The target is a DUF86 domain-containing protein from Brachyspira.

Target sequence: MKRSDNYLINDIKESIKSIEEYLSELKNKENFLSNRRMQKLMIYEIIMIGEAAAKISIETKNNYQNINWREISDMRNFLIHEYYEVSNNIIWETANKDIPKLKENIYSIKTE

Starting minibinder: MDKEILKKVEKMLSDFEAFNKLSDKQKKSAVEQMATIVENALKGKGIMPGYQQLLLNIFKKKIGVEFDTFEELRDYVVKKALE

The predicted pose of the binder on its target:
């Protein structure tokens, strides 16, 4: 695994930790939908995950195809370029369902 | 991405007036997004729940057709791409 991939994977892990802290603080979807500050914080962390994922080498992506690299990168692209197409419901779904699956898979990557 | 899947998806999307009005960049993006549905279905791979909802919204906004569930969108796109 390339050294730059290790840094990118660690960036993803840090953003996952932040998302988990925000979810713990929010407790439910209704609180999220009524809290603009938390919405912005959540969006920021998801963008950071997608940005790091986009920079991961092709070699690493091929070795860890259980991770949905393209879907993660596409979510970031939509948040940046087509944010009118992304609702806070989609952000909540991403944080609550997609991120936990990513966590399991990303933490299985052997970093050296 | 399989070039044949991309070609068939683009042909299917070209039947929709809303798609044909998109910029070349938007058309390419939409084709790739719908082709991912087909490719994953053929490989027996799921699509993440949050991304499923995004794809539904994209299809409604960019193509002009609303499906009630992601499964309906997937079945439609796969059927058309394999015709």
């Amino acid at each position: 695994m390339k050294r730059s991939d290790n840094y990118l994977i660690n960036d993803i892990k840090e953003s996952i930790k932040s998302i988990e802290e925000y979810l713990s603080e929010l407790k439910n979807k209704e609180n999220f939908l009524s809290n603009r500050r938390m919405q912005k914080l959540m969006i920021y962390e998801i963008i950071m995950i997608g940005e790091a994922a986009a920079k991961i080498s092709i070699e690493t992506k091929n070795n860890y195809q259980n991770i949905n690299w393209r879907e993660i990168s596409d979510m970031r692209n939509f948040l940046i370029h087509e944010y009118y197409e992304v609702s806070n419901n989609i952000i909540w779904e991403t944080a609550n369902k997609d991120i936990p699956k990513l966590k399991e898979n990303i933490y299985s990557i052997k970093t050296e | 991405m399989d070039k044949e899947i991309l070609k068939k998806v683009e042909k299917m999307l070209s039947d929709f007036e809303a798609f044909n009005k998109l910029s070349d960049k938007q058309k390419k993006s939409a084709v790739e997004q719908m082709a991912t549905i087909v490719e994953n279905a053929l490989k027996g791979k799921g699509i993440m729940p949050g991304y499923q909802q995004l794809l539904l919204n994209i299809f409604k906004k960019k193509i002009g057709v609303e499906f009630d569930t992601f499964e309906e969108l997937r079945d439609y796109v796969v059927k058309k791409a394999l015709e």

Every structure and outcome here comes from computational prediction, and none from a laboratory measurement.

### Candidate 1: Met48 to arginine

Arginine in place of the binder's Met48 is predicted to weaken binding sharply compared with the starting design, our initial reference. From its loop, the methionine rests against target Asn68, Glu71 and Asp98, and its backbone hydrogen-bonds to Glu71. Those acids might seem to invite a positive charge, yet the mutant has no reliable placement. The site probably needs a flexible, nonpolar side chain.

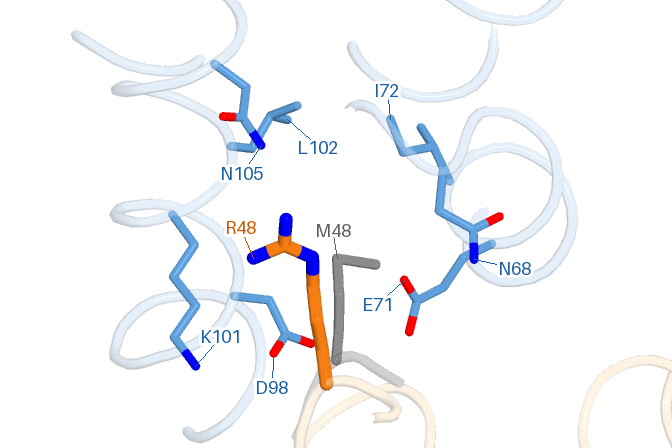
Arginine (new, orange) in place of binder Met48 (old, gray), with target residues in blue, including Asn68, Glu71, Ile72 and Asp98. The close-ups each come from a single predicted structure, whose polar contacts are dashed; some don't hold up in repeat predictions, and the text doesn't count them.

### Candidate 2: Tyr51 to lysine

With lysine in place of Tyr51, in binder helix 4, the design ranks far lower. The tyrosine lies against target Glu71 and Asp74, hydrogen-bonding to Asp74 and, through its backbone, to Asp98. Lysine leaves the docking uncertain, suggesting that a complementary charge cannot replace the ring and its hydroxyl.

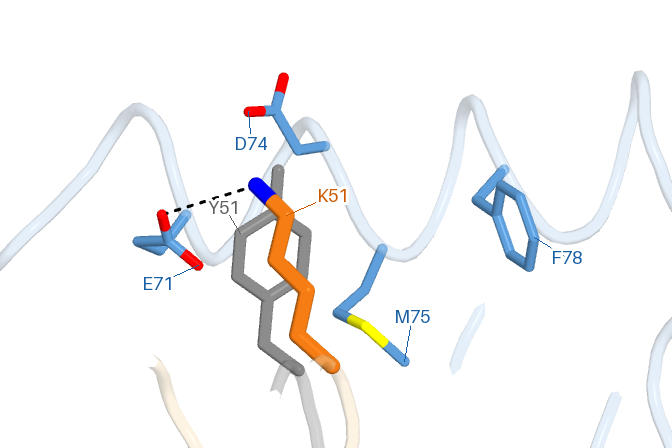
Lysine in place of binder Tyr51, with target Glu71, Asp74, Met75 and Phe78.

### Candidate 3: Tyr51 to histidine

Histidine in place of the binder's Tyr51 scores below the reference. It keeps an aromatic ring, but may be too short to reach target Asp74 as the tyrosine does. No dependable pose emerges to check that explanation against.

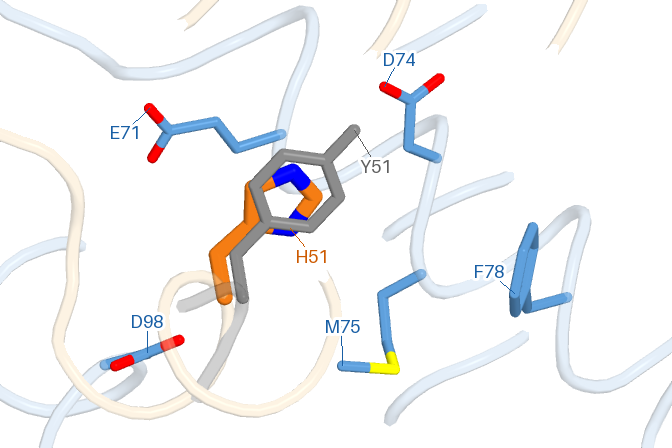
Histidine in place of binder Tyr51, with target Glu71, Asp74, Met75, Phe78 and Asp98.

### Candidate 4: Gly50 to arginine

Arginine in place of Gly50, in binder helix 4, leaves predicted binding about level. Glycine offers a backbone hydrogen bond to target Asp98, whereas arginine forms a salt bridge with that acid and leans on target Ile90 and Glu93.

The binder also shifts. Its Ser29, Glu32 and Gln33 gain polar links to target Glu82, Arg76 and the Phe78 backbone, respectively, while its Asn40 and Ile47 leave target Glu71 and its Met48 leaves target Asn68. Gains and losses apparently cancel, and glycine stays.

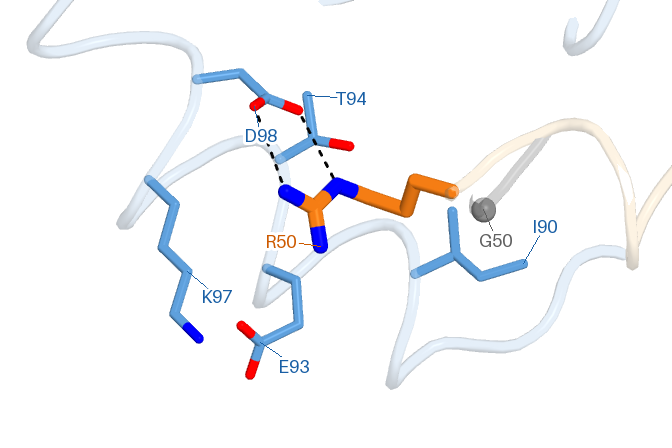
Arginine in place of binder Gly50, with the old binder laid onto the new pose beside target Ile90, Glu93 and Asp98.

### Candidate 5: Gln33 to arginine

The modelled interface improves with arginine in place of Gln33, in binder helix 3. Glutamine only rests on target Phe78. Arginine keeps that contact and adds a salt bridge to target Asp74, so its long, charged side chain seems well matched to an aromatic ring beside an acid. Binder Thr36 also gains a hydrogen bond to target Arg70, and binder Ile58 and Lys62 meet target Glu85. This becomes the reference.

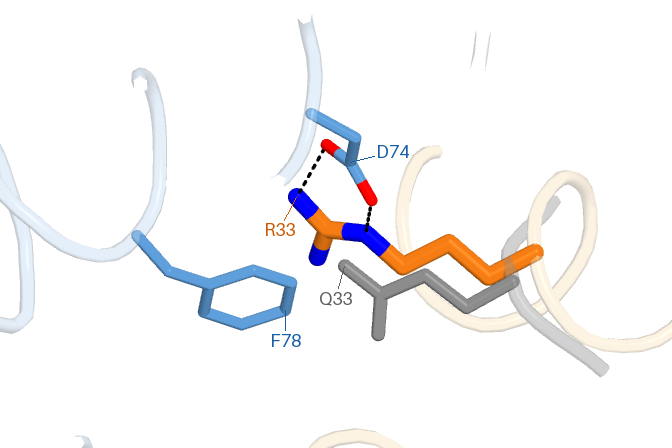
Arginine in place of binder Gln33, with target Asp74 and Phe78.

### Candidate 6: Tyr51 to histidine, with Arg33

Histidine in place of Tyr51, now on the Arg33 design, makes a far poorer predicted binder. Tyrosine's contacts with target Glu71, Asp74 and Asp98 again give way to an uncertain placement. Having binder Arg33 available to engage Asp74 evidently does not make the tyrosine dispensable.

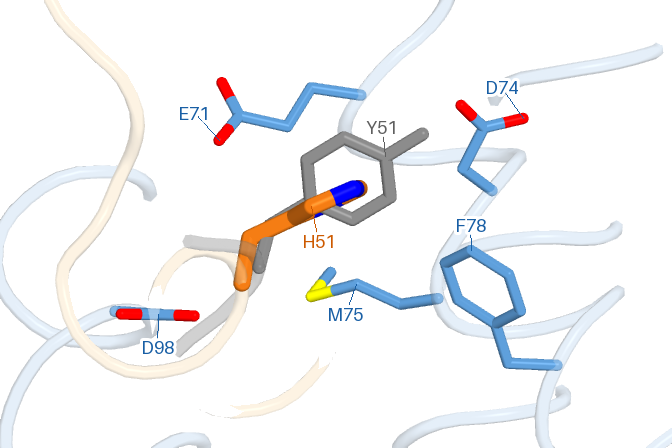
Histidine in place of binder Tyr51, shown with target Glu71, Asp74, Phe78 and Asp98.

### Candidate 7: Arg33 to leucine

Leucine in place of the binder's Arg33 ranks lower. It still touches target Phe78 but cannot form the salt bridge to Asp74. Among other losses, binder Thr36 and Tyr51 give up their hydrogen bonds to target Arg70 and Asp98, respectively. New contacts along binder helix 4 apparently fail to compensate.

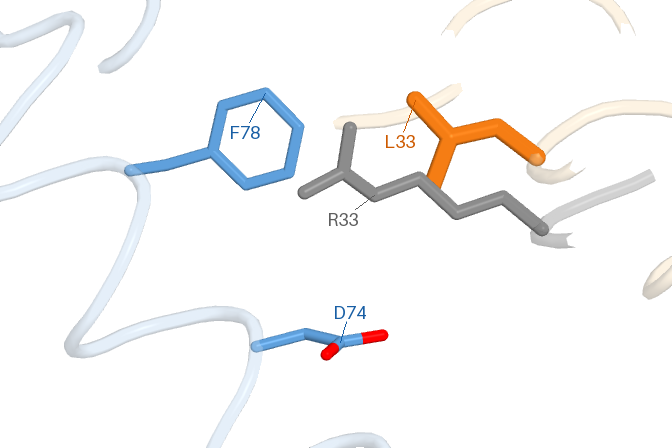
Leucine in place of binder Arg33, with target Asp74 and Phe78.

### Candidate 8: Arg33 to tyrosine

Tyrosine in place of the binder's Arg33 is predicted to weaken binding. Its ring lies against both target Asp74 and Phe78, but the charge pairing is gone, as is the bond from binder Thr36 to target Arg70. Covering the same surface appears to be insufficient.

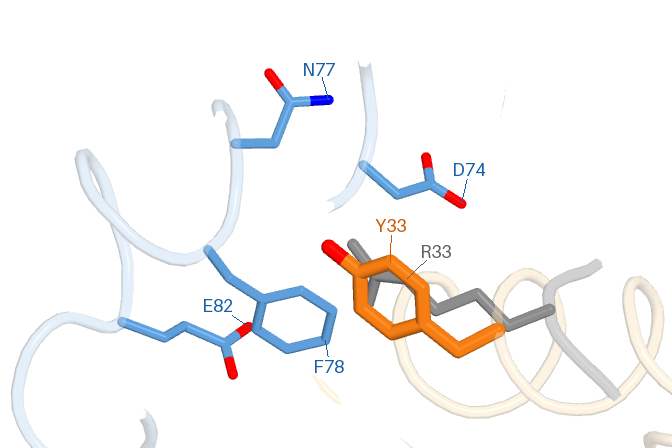
Tyrosine in place of binder Arg33, with target Asp74, Asn77, Phe78 and Glu82.

### Candidate 9: Arg33 to lysine

With lysine in place of the binder's Arg33, the design scores below the reference. Both the salt bridge to target Asp74 and the contact with Phe78 survive, although binder Thr36 loses its bond to target Arg70. Charge alone therefore seems not to explain arginine's advantage. Its longer reach and flat guanidinium group may seat helix 3 more favorably.

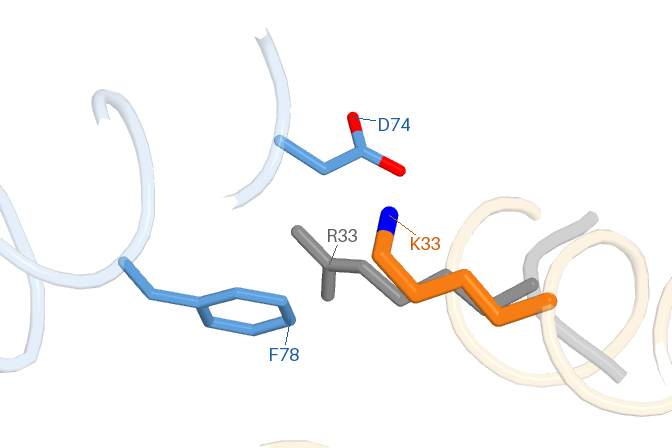
Lysine in place of binder Arg33, with target Asp74 and Phe78.

### Candidate 10: Asn40 to tyrosine

The modelled interface deteriorates with tyrosine in place of Asn40, in binder helix 3. In the reference, asparagine only grazes target Glu71. Tyrosine presses against it and forms a hydrogen bond, while binder Glu39 gains a salt bridge to target Arg70. However, binder Ile47, Met48 and Ile58 lose touch with target Glu71, Ile72 and Glu85, respectively. The bulky ring may win its own contact by displacing others.

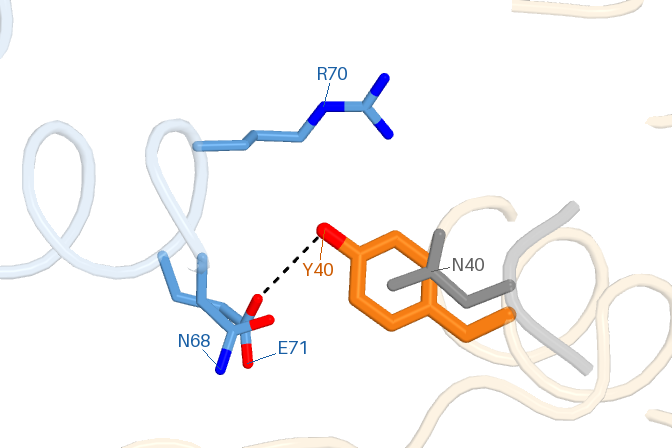
Tyrosine in place of binder Asn40, with target Asn68, Arg70 and Glu71.

### Candidate 11: Tyr51 to lysine, with Arg33

Lysine in place of the binder's Tyr51 ranks far below the Arg33 reference. Without the ring against target Glu71 and Asp74, the complex again has no trustworthy arrangement. The preference for tyrosine holds in both backgrounds.

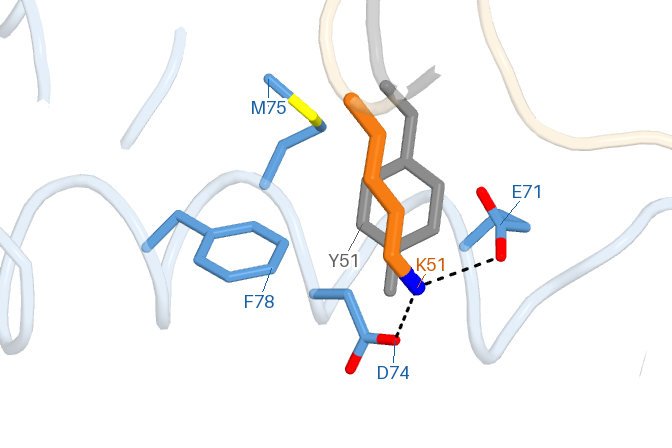
Lysine in place of binder Tyr51, shown with target Glu71, Asp74, Met75 and Phe78.

### Candidate 12: Met48 to lysine

Lysine in place of the binder's Met48 is predicted to weaken binding greatly. In this reference, methionine touches target Ile72 as well as Asn68, Glu71 and Asp98. Lysine is similarly unbranched and flexible, yet the mutant cannot be placed with any certainty. The cost of partly burying a charge is a plausible reason.

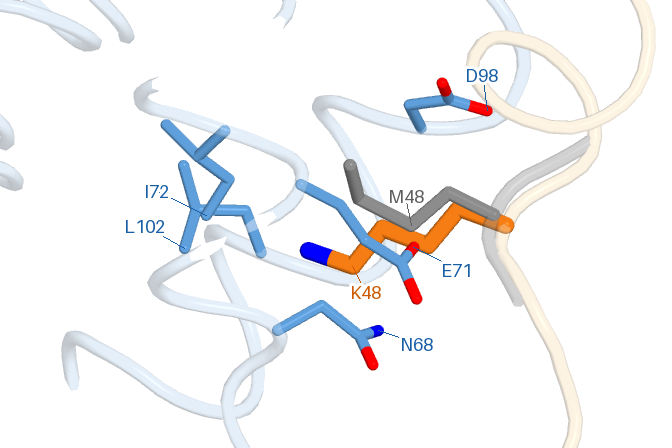
Lysine in place of binder Met48, laid onto the earlier design's pose, with target Asn68, Glu71, Ile72 and Asp98.

### Candidate 13: Arg33 to histidine

Histidine in place of Arg33 gives a poorer predicted binder. Shorter and mostly neutral, it merely brushes target Asp74, keeping neither the salt bridge nor the contact with Phe78. The links to target Arg70 and Glu85 that arrived with arginine also disappear, and Arg33 stays in the binder.

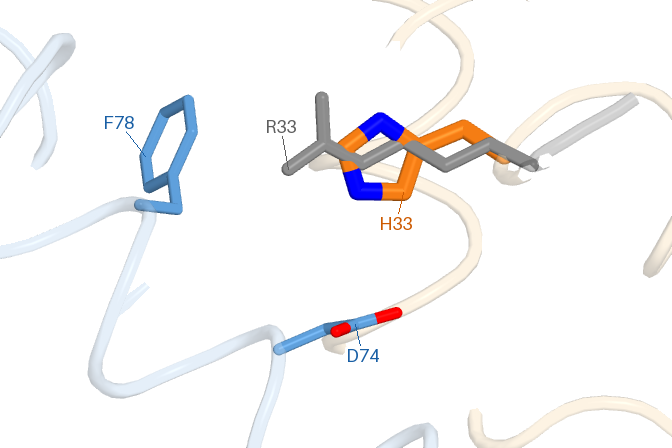
Histidine in place of binder Arg33, with target Asp74 and Phe78.

### Candidate 14: Ser29 to threonine

Threonine in place of Ser29, in binder helix 3, scores above the reference and is carried forward. Neither residue touches the target consistently. Elsewhere, binder Met1 meets target Arg70, binder Glu39 forms a salt bridge with that arginine, and binder Lys45 hydrogen-bonds to target Asn68. Helix 4 meanwhile loses some contact with target Met75 and Glu85. The effect looks indirect, and the contacts do not explain how an added methyl group produces it.

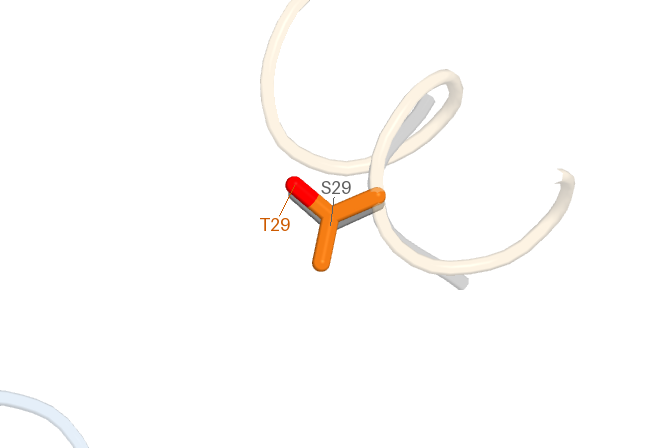
Threonine in place of binder Ser29, with no target residue close enough to draw.

### Candidate 15: Lys62 to asparagine

Asparagine in place of Lys62, in binder helix 4, is predicted to strengthen binding, and the mutation joins the reference. Lysine's salt bridge to target Glu82 goes, and asparagine makes no lasting contact. However, binder Lys61 switches its salt bridge from target Glu85 to Glu82, and binder Asn57 gains a hydrogen bond to the Glu85 backbone. Removing one of two adjacent lysines may let the other settle into a better pairing.

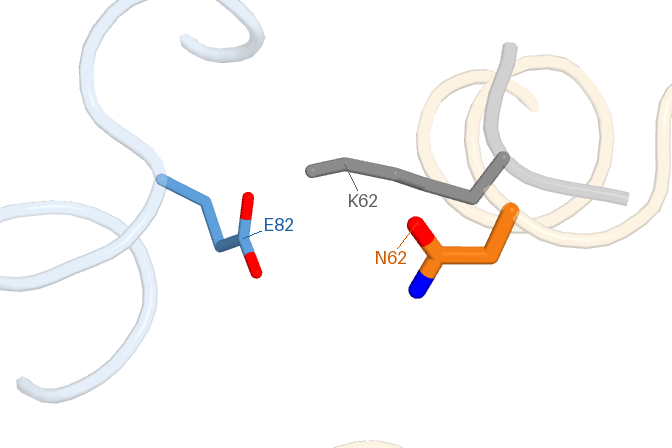
Asparagine in place of binder Lys62, with target Glu82.

### Candidate 16: Met48 to arginine, with Thr29, Arg33 and Asn62

Arginine in place of the binder's Met48 ranks far below the updated reference. Methionine here nestles among target Asn68, Glu71, Ile72, Met75 and Asp98, whereas arginine again yields no convincing pose. The nonpolar Ile72 and Met75 support the inference that this site suits a hydrophobic residue despite its acidic neighbors.

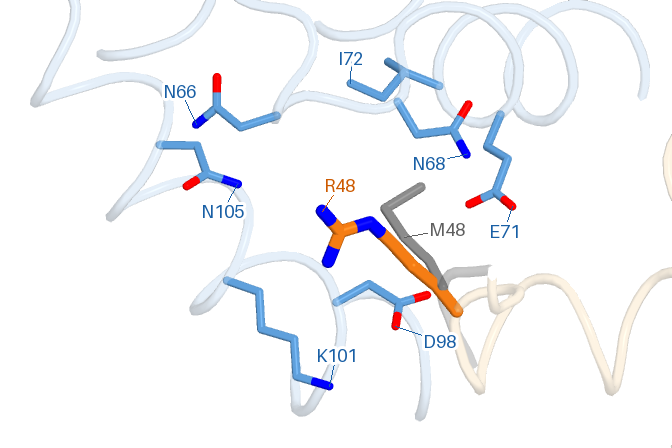
Arginine in place of binder Met48, shown with target Asn68, Glu71, Ile72 and Asp98.

### The resulting design and what the target wants

The best design overall is candidate 15, which ranks far above the start. It carries threonine in place of Ser29, arginine in place of Gln33 and asparagine in place of Lys62, and its interface is predicted with confidence.

Final sequence: MDKEILKKVEKMLSDFEAFNKLSDKQKKTAVERMATIVENALKGKGIMPGYQQLLLNIFKKNIGVEFDTFEELRDYVVKKALE

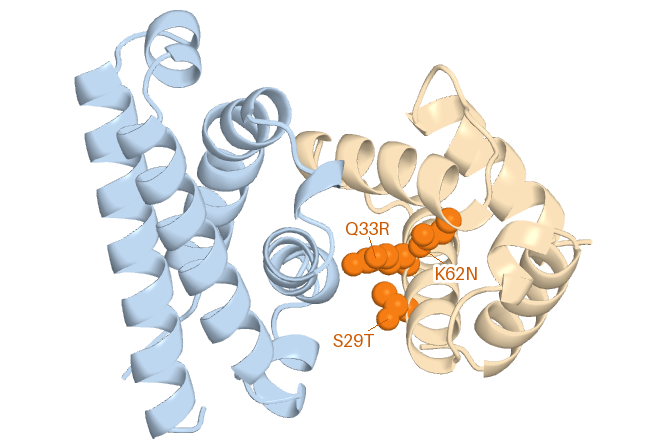
The whole final complex, with the target pale blue, the binder pale orange and side chains that differ from the start as orange spheres.

The predictions favor a binder anchored by Met48 and Tyr51. Position 48 appears to need a flexible, nonpolar side chain reaching target Ile72 and Met75, and position 51 an aromatic ring that can hydrogen-bond to target Asp74. Backbone hydrogen bonds tie this stretch to target Glu71 and Asp98. At binder position 33, arginine spans target Asp74 and Phe78 and outranks glutamine, leucine, tyrosine, histidine and even lysine.

Around these, binder Leu54 and Ile58 cover target Phe78, while binder Glu39 and Lys61 pair with target Arg70 and Glu82, although no candidate tests those positions. Threonine at binder position 29 and asparagine at 62 are favored without direct contact.

The predictions argue against lysine or arginine at binder position 48, lysine or histidine at 51, and tyrosine at 40. Although the target surface is acidic, they reward added positive charge only at position 33 among those tried, where it preserves the existing packing.